Biochemist: How does a nanobody hold a site where exposed backbone and hydrophobic side chains sit among charges of both signs? The target is a pilus assembly protein from Acinetobacter equi.

Its sequence is: MGVFMHNYELRIDLSDKEALYHSDMPYVLGGGLFIPSKLNVSMGEVLSIRLVLPEEEQEILLKAKVVWMSQKQNGIKPQGFGVQILGEDSIFYKAKAEKLLAGIKANARSSYTM

The starting nanobody is: QVQLQESGGGLVQAGGSLRLSCAASERTFSSSIMGWFRQAPGREREFLAQISGSGRRTYYAESVKDRTTISRDNAKNTVYLEMNNLNADDTGIYFCAASFGGIELVNGDAFYWGQGTQVTVSS

Co-folded model of the target and the binder:
Amino acid sequence: MGVFMHNYELRIDLSDKEALYHSDMPYVLGGGLFIPSKLNVSMGEVLSIRLVLPEEEQEILLKAKVVWMSQKQNGIKPQGFGVQILGEDSIFYKAKAEKLLAGIKANARSSYTM
Amino acid sequence: QVQLQESGGGLVQAGGSLRLSCAASERTFSSSIMGWFRQAPGREREFLAQISGSGRRTYYAESVKDRTTISRDNAKNTVYLEMNNLNADDTGIYFCAASFGGIELVNGDAFYWGQGTQVTVSS
């Protein structure tokens, strides 16, 4: 049995719209985020996240579940994991992300997961 | 590839100040959260400070926030750490670090690390 990462709160700063665009996972039910990271996490693990979004002064506290993992850097895409945002925060996040990302063109750089 | 090189370490008198620089080798620097850690002998690596890619957001460890400033100059691909009122507990190896994407360095998670620069505080 290896070392377990347990009960940690991740701080994620996506205050730049480009950072949000690259991390957003709109195809995940309830909204999701890809987090480039070398941390050891497990599928299904529920994380507490302190998130900063563009044009927001206050941090948003979220619960999110690990639903996808990138095993290693694959070409230019980084190692990390994807989370599904849980509960009522899903609604707020999705609405905010849609509004903030509305002006970003399809020919912009690919997201971390696509 | 980001390569990080620290400079400005050395011997400092107690009560004095340190001023460290970290030069990044790639132009992706301006989009990365950058920061500083330190490691004293026999202790775990300790987060000190971080700064967002734009420089607009900073975050400091509680233990040093009242005497520490992080800044960056994206034209020079360089991040700086200034710390005042040094004491013996500030002795250690200081590391520059960079994240990938938005994960903050205070989590202890960095994609890139410098080799470190020694700072020794003498009485």

Structural biologist: The structures and binding outcomes are all computational estimates, and none has been measured. Numbering runs sequentially along each chain, not by an antibody scheme.

Biochemist: I'm considering ordering N107->R, in CDR3. Does it bind better or worse than the starting design?

Structural biologist: Worse; predicted binding drops. Asparagine rests against target L10 and hydrogen bonds to the backbone of target R11. Arginine only grazes target E9, suggesting that its long, charged side chain fits poorly here. The starting design remains the running best.

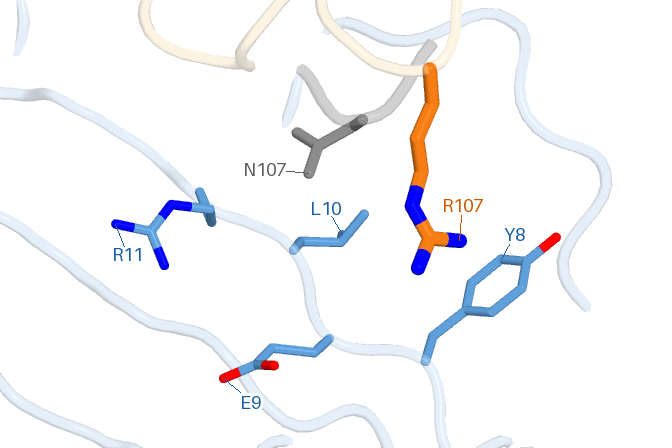
N107->R near target Y8, E9, L10 and R11, with the old side chain gray, the new one orange and target residues blue. Dashes in these pictures mark polar contacts in a single prediction; only those that persist from model to model count as bonds in the text.

Biochemist: Does A110->L, in CDR3, bring stronger binding?

Structural biologist: No, modelled binding weakens. Alanine just brushes target K38, whereas leucine lies against target P36, S37 and K38. Contacts also appear elsewhere, but binder Y59 leaves target R11 and binder D109 leaves target L39. The added bulk may unsettle the existing fit.

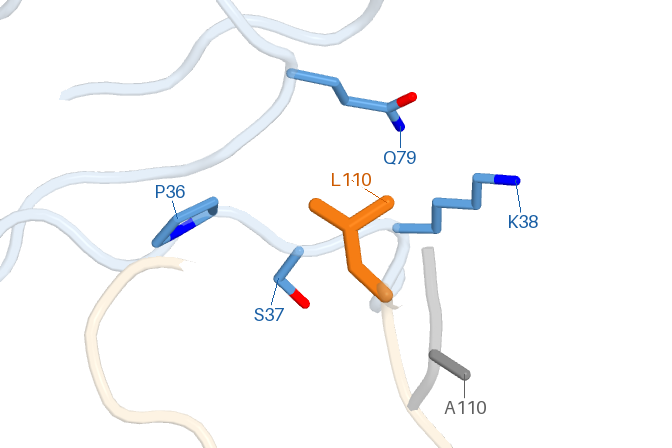
A110->L beside target P36, S37 and K38.

Biochemist: Classify binding after S52->N, in CDR2: increased, decreased or unchanged.

Structural biologist: Increased, by prediction. Serine scarcely reaches target D13, while the longer asparagine hydrogen bonds to target S15. That bond plausibly outweighs the lost contact between binder I103 and target I35. N52 joins the running best.

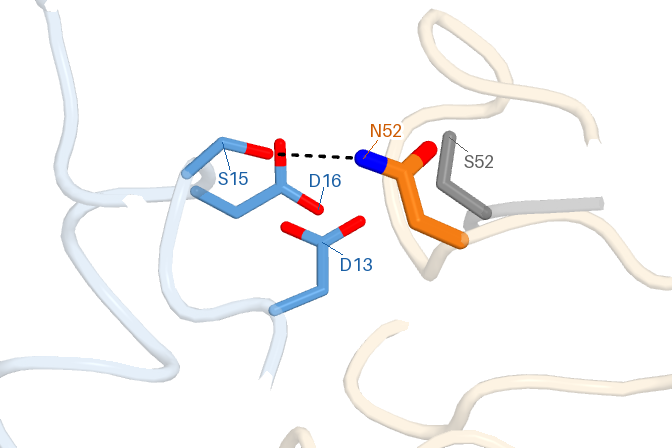
S52->N with target D13, S15 and D16.

Biochemist: Is R57->Y, in CDR2, likely to hurt the interaction?

Structural biologist: Yes, it is expected to hurt badly. Arginine forms a salt bridge with target D13 and leans on target V52. Tyrosine cannot supply that charge, a likely cause, but the variant has no reliably placed structure to inspect.

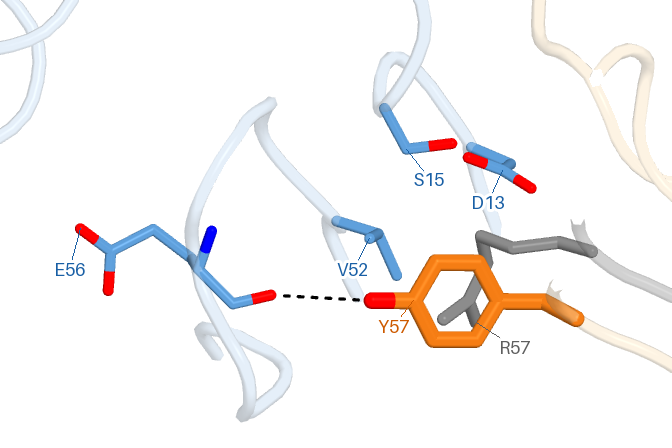
R57->Y near target D13, S15 and V52.

Biochemist: How do R56->W and R57->H in CDR2, with G102->E in CDR3, change affinity?

Structural biologist: They lower predicted affinity. W56 trades a salt bridge to target D16 for a hydrogen bond and contact with target S15. H57 likewise trades the bridge to target D13 for a hydrogen bond. E102 keeps glycine's backbone bond to target D13, but presses an acidic side chain against it and target L14 and A19. The binder also shifts, and no single replacement can be blamed.

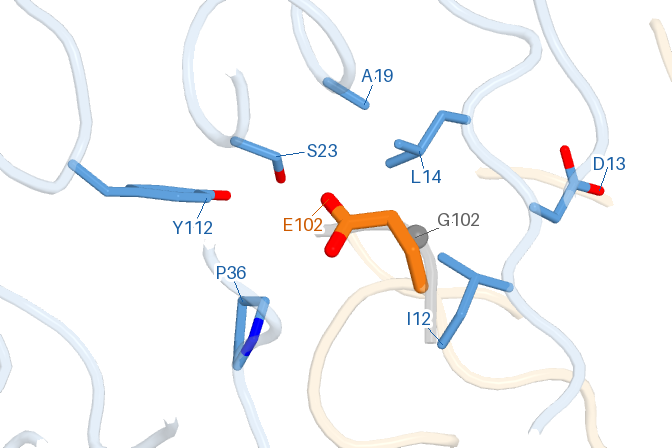
G102->E among target D13, L14 and A19.

Biochemist: Would F100->L, in CDR3, bind better or worse than the running best?

Structural biologist: Better; computed binding improves. Both side chains rest on target P36 and P78, and binder I103 regains target I35. Perhaps the smaller leucine covers the prolines while letting the loop settle. L100 is carried forward with N52.

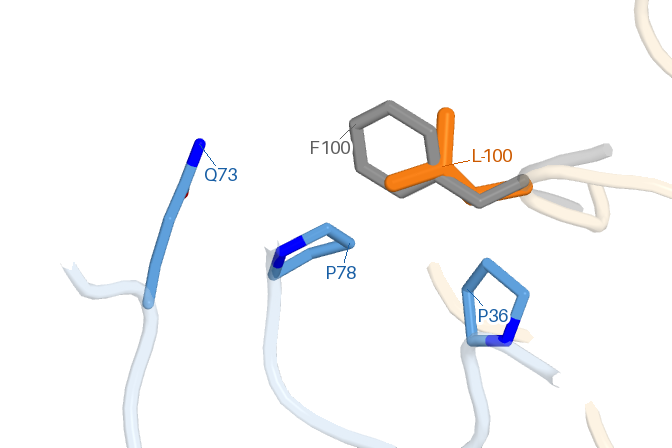
F100->L beside target P36, Q73 and P78.

Biochemist: Does E104->R, in CDR3, strengthen binding?

Structural biologist: No, predicted binding weakens. The backbone bond to target R11 survives, but the salt bridge to it becomes a meeting of positive charges. A new bridge to target E59 apparently cannot compensate, and binder N107 also loses its hold on target L10 and R11.

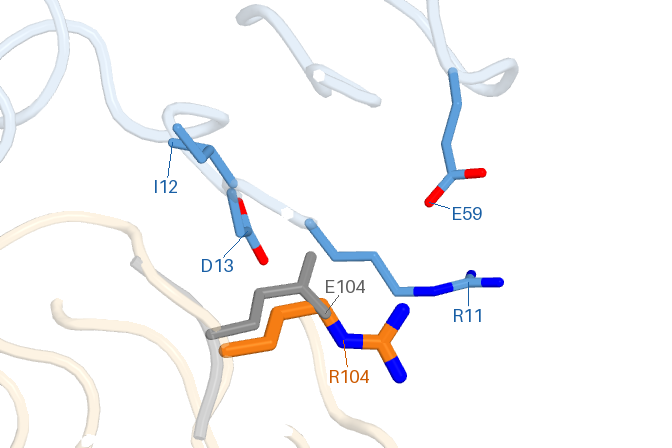
E104->R with target R11, D13 and E59.

Biochemist: How would you classify L100->R, N107->G and D109->S together, all in CDR3?

Structural biologist: Decreased binding, as modelled. R100 still lies on target P36 and P78, but G107 has no lasting contact. S109 keeps the hydrogen bond to target S37 while losing the one to the backbone of target K38. Those losses may matter, though this round cannot separate them.

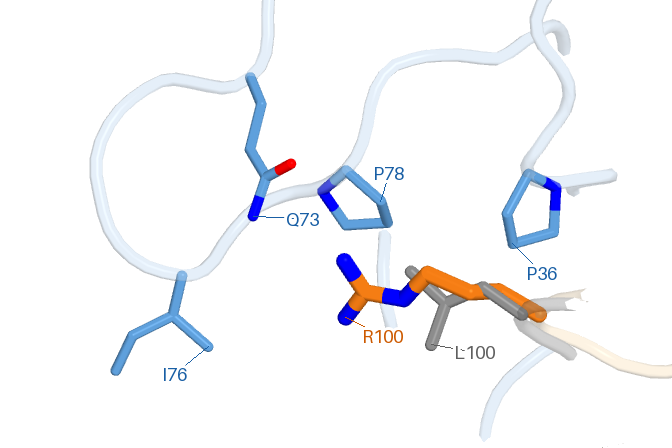
L100->R near target P36, I76 and P78.

Biochemist: Is F111->L, in CDR3, likely to do harm?

Structural biologist: Yes, it likely hurts predicted binding. Leucine retains the contacts with target P36, S37 and K38 but, unlike the ring, misses target Q79. Binder N107 also lets go of target L10 and R11, so the cost may not be purely local.

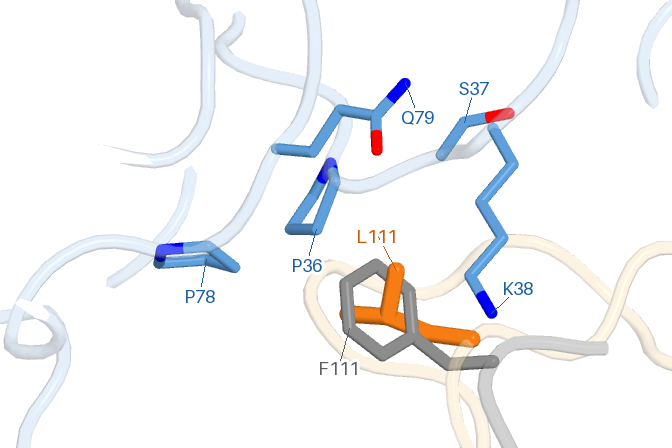
F111->L beside target P36, S37, K38 and Q79.

Biochemist: How does I103->V, in CDR3, change affinity?

Structural biologist: It leaves computed affinity about the same. Isoleucine sits against target I35, while valine only skims it and nearby residues. Losing one methyl group seems tolerable, but the running best keeps I103.

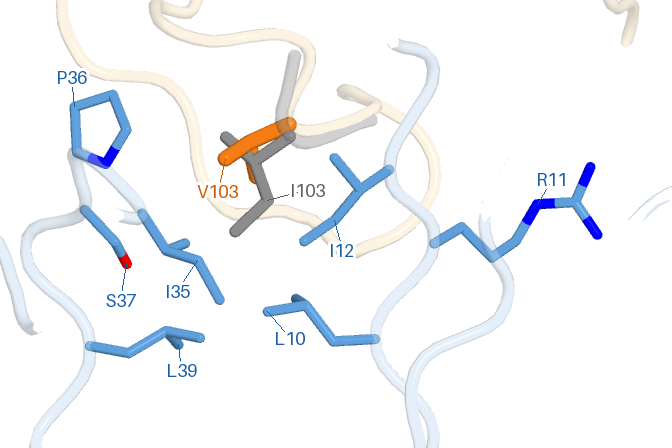
I103->V among target L10, I12, I35 and P36.

Biochemist: If I order G102->K, should I expect better or worse binding?

Structural biologist: Far worse, by prediction. Glycine pairs its backbone with that of target D13, and the lysine variant yields no trustworthy arrangement. My inference is that such a close approach accommodates a side chain poorly.

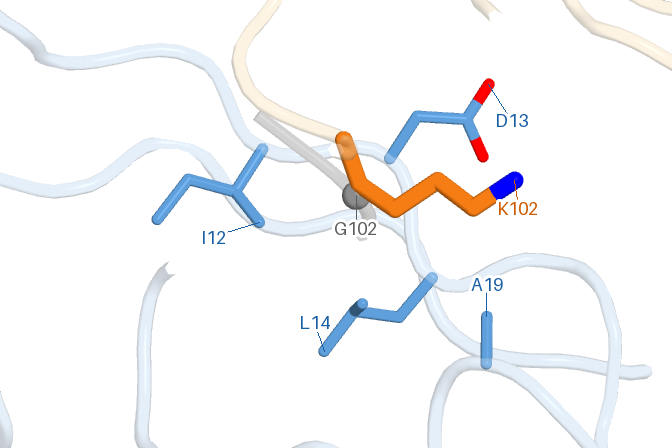
G102->K near target I12, D13 and L14.

Biochemist: Does E104->A give stronger binding than the running best?

Structural biologist: No, modelled binding weakens. Alanine keeps the backbone bond to target R11 but loses the salt bridge. It also removes a negative charge near target D13, so the attraction to the arginine appears worth more than that repulsion costs.

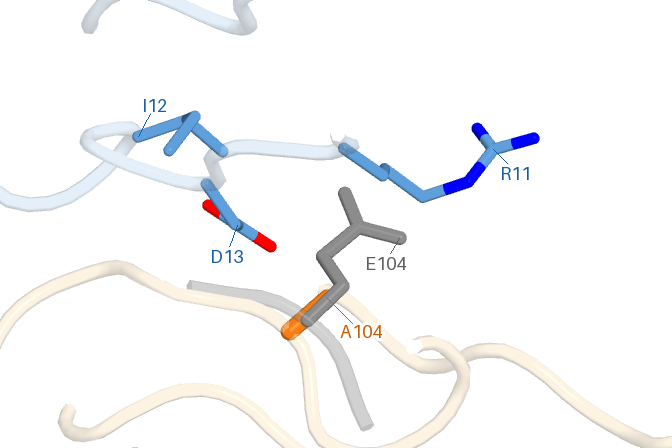
E104->A with target R11, I12 and D13.

Biochemist: Classify the combined effect of N52->S, G102->T and V106->A.

Structural biologist: Greatly decreased predicted binding. Returning to serine forfeits the hydrogen bond to target S15. T102 keeps its backbone bond while adding bulk against target D13 and L14. In CDR3, A106 grazes target R11 just as valine does. Earlier rounds make the first two replacements suspects, but their shares are unresolved.

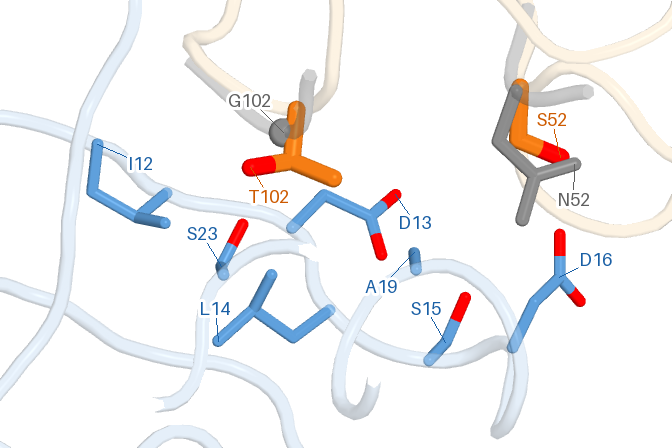
G102->T and N52->S near target D13, L14 and S15.

Biochemist: Would G101->M, in CDR3, hurt the interaction?

Structural biologist: Yes, a large loss is predicted. Glycine lightly touches target P36, while methionine settles against target H22 and P36. The added contacts do not explain the loss; possibly the loop needs glycine's backbone freedom.

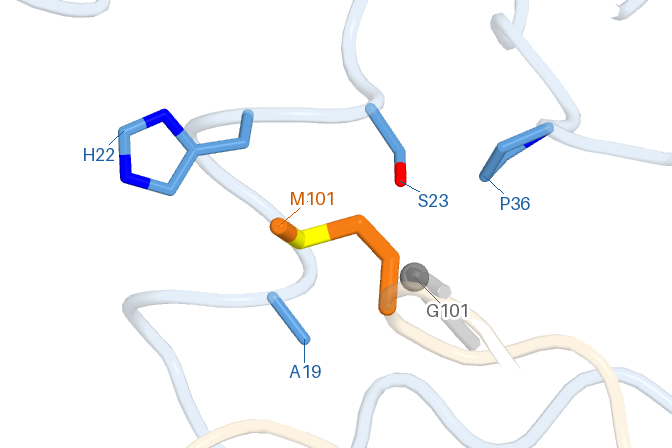
G101->M beside target H22, S23 and P36.

Biochemist: What do R57->Y, D109->L and F111->Y together do to affinity?

Structural biologist: They lower it sharply, as computed. Y57 loses target D13 and V52, and L109 loses the hydrogen bonds to target S37 and K38. Binder N52 and S54 lose their bonds to target S15 and D16. Y111 adds bonds to target Q73 and the Q79 backbone, apparently too little to offset so much lost polar pairing.

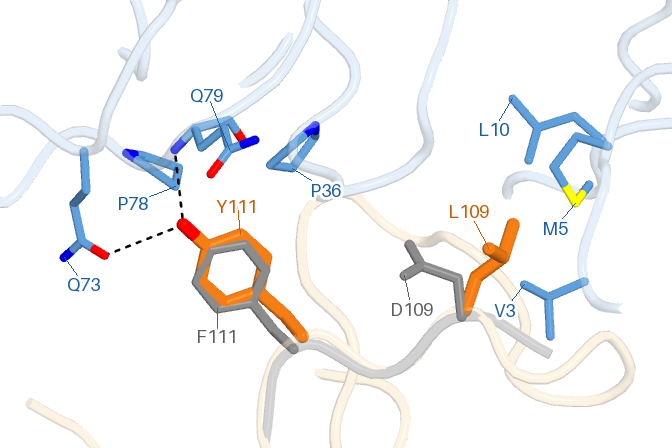
F111->Y and D109->L with target L10, P36, Q73 and Q79.

Biochemist: Does Y59->E, in CDR2, bind better or worse than the running best?

Structural biologist: Neither; predicted binding is about the same. Tyrosine's packing against target R11 becomes a salt bridge. Stripping water from the new charge may cancel the benefit. Binder Y59 stays.

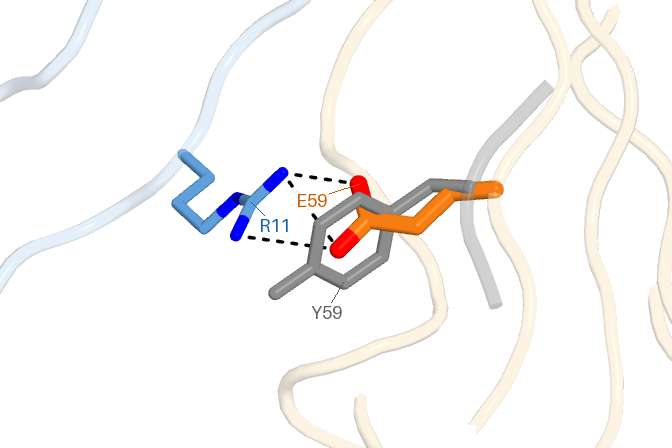
Y59->E beside target R11.

Biochemist: Does Y59->Q produce stronger binding?

Structural biologist: No, modelled binding roughly matches the running best, which is retained. Glutamine hardly reaches target R11, suggesting that this position contributes little. Binder N107 loses its contacts here too, so their loss alone need not be costly.

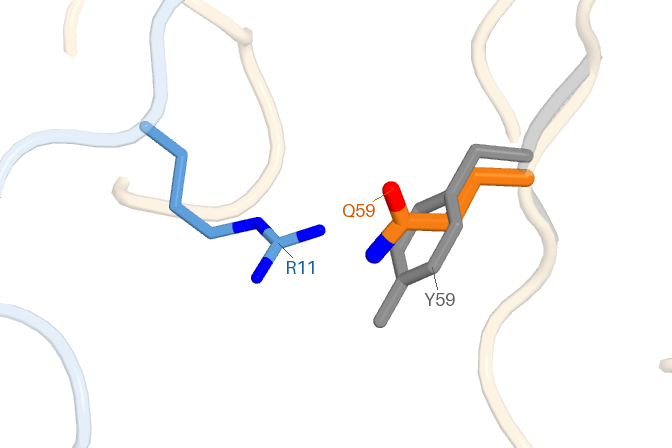
Y59->Q beside target R11.

Biochemist: Is binding increased, decreased or unchanged with R57->I?

Structural biologist: Greatly decreased, by prediction. Isoleucine only brushes target D13, S15 and V52, and binder S54 loses a hydrogen bond to target D16. Every replacement at binder position 57 gives up arginine's reach and dependable charge, which points to the salt bridge as an anchor.

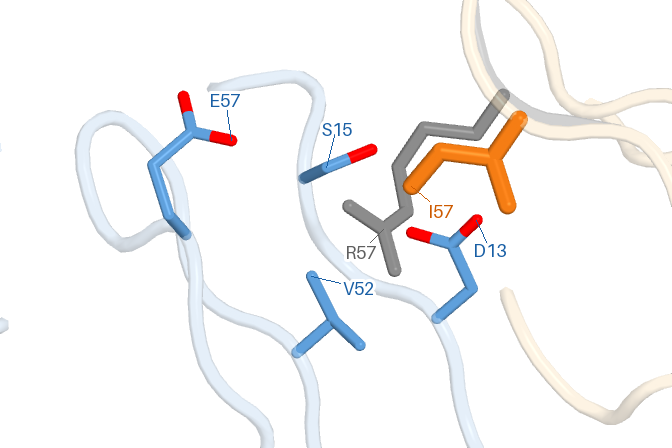
R57->I near target D13, S15 and V52.

Biochemist: Are R56->K, N107->Q and F111->D together likely to hurt?

Structural biologist: No, they are predicted to help, and all three enter the running best. K56 gives up the salt bridge to target D16. Q107 lies against target Y8 and R11, moving its hydrogen bond to the backbone of target E9. D111 loses the ring's contacts with target P36 and Q79, but its side chain bonds to the backbone of target K38.

Elsewhere, binder G101 gains a backbone bond to target P36 and binder I103 reaches target L10 and F81, while binder L100 leaves target P78 and binder D109 leaves target S37. CDR3 seems to reseat, and no one replacement can take the credit.

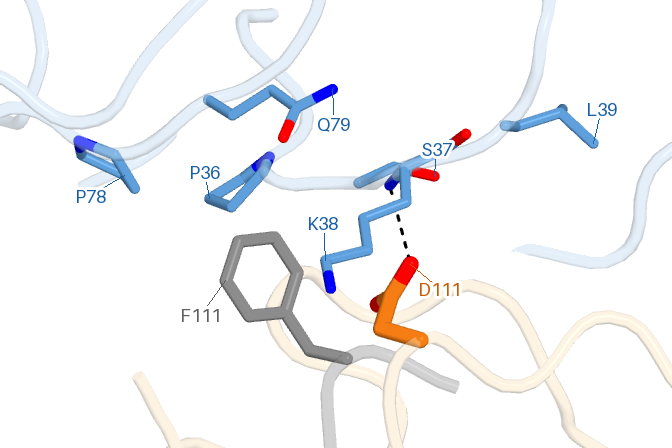
F111->D with target P36, S37, K38 and L39.

Biochemist: Which design is best overall?

Structural biologist: The one carrying S52->N, R56->K, F100->L, N107->Q and F111->D. It is predicted to bind far better than the start, with a confidently modelled interface.

Its sequence is: QVQLQESGGGLVQAGGSLRLSCAASERTFSSSIMGWFRQAPGREREFLAQINGSGKRTYYAESVKDRTTISRDNAKNTVYLEMNNLNADDTGIYFCAASLGGIELVQGDADYWGQGTQVTVSS

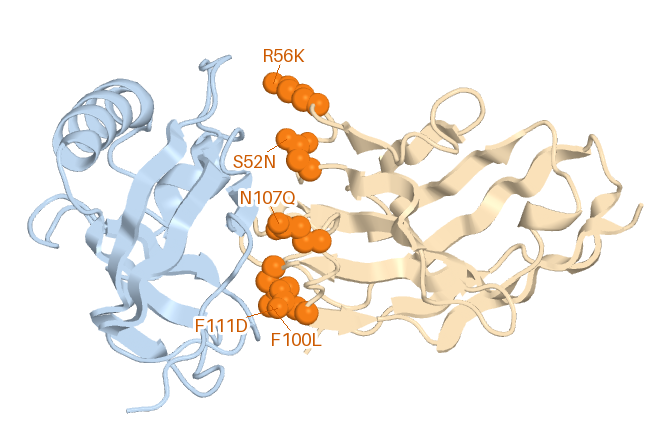
The whole final complex, with the target pale blue, the binder pale orange and side chains that differ from the start as orange spheres.

Biochemist: What does this target want from a binder?

Structural biologist: The predictions favor backbone pairing supported by complementary charges. Binder G101, G102 and E104 bond to the backbones of target P36, D13 and R11, respectively. Arginine at binder position 57 answers the charge of target D13, and glutamate at 104 answers target R11.

Around that core, they favor an aliphatic side chain at binder position 103 for target L10, I35, L39 and F81, leucine over phenylalanine at binder position 100, and hydrogen bonds from binder N52 and S54 to target S15 and D16. Binder Q107 and D111 offer polar groups to the target's backbone, though they are supported only together with K56. Binder position 59 is tolerant.

They argue against adding side chains at binder positions 101 and 102, removing the charges at 57 and 104, or placing arginine at 107 or leucine at 110. Extra contact alone does not reliably improve predicted binding here.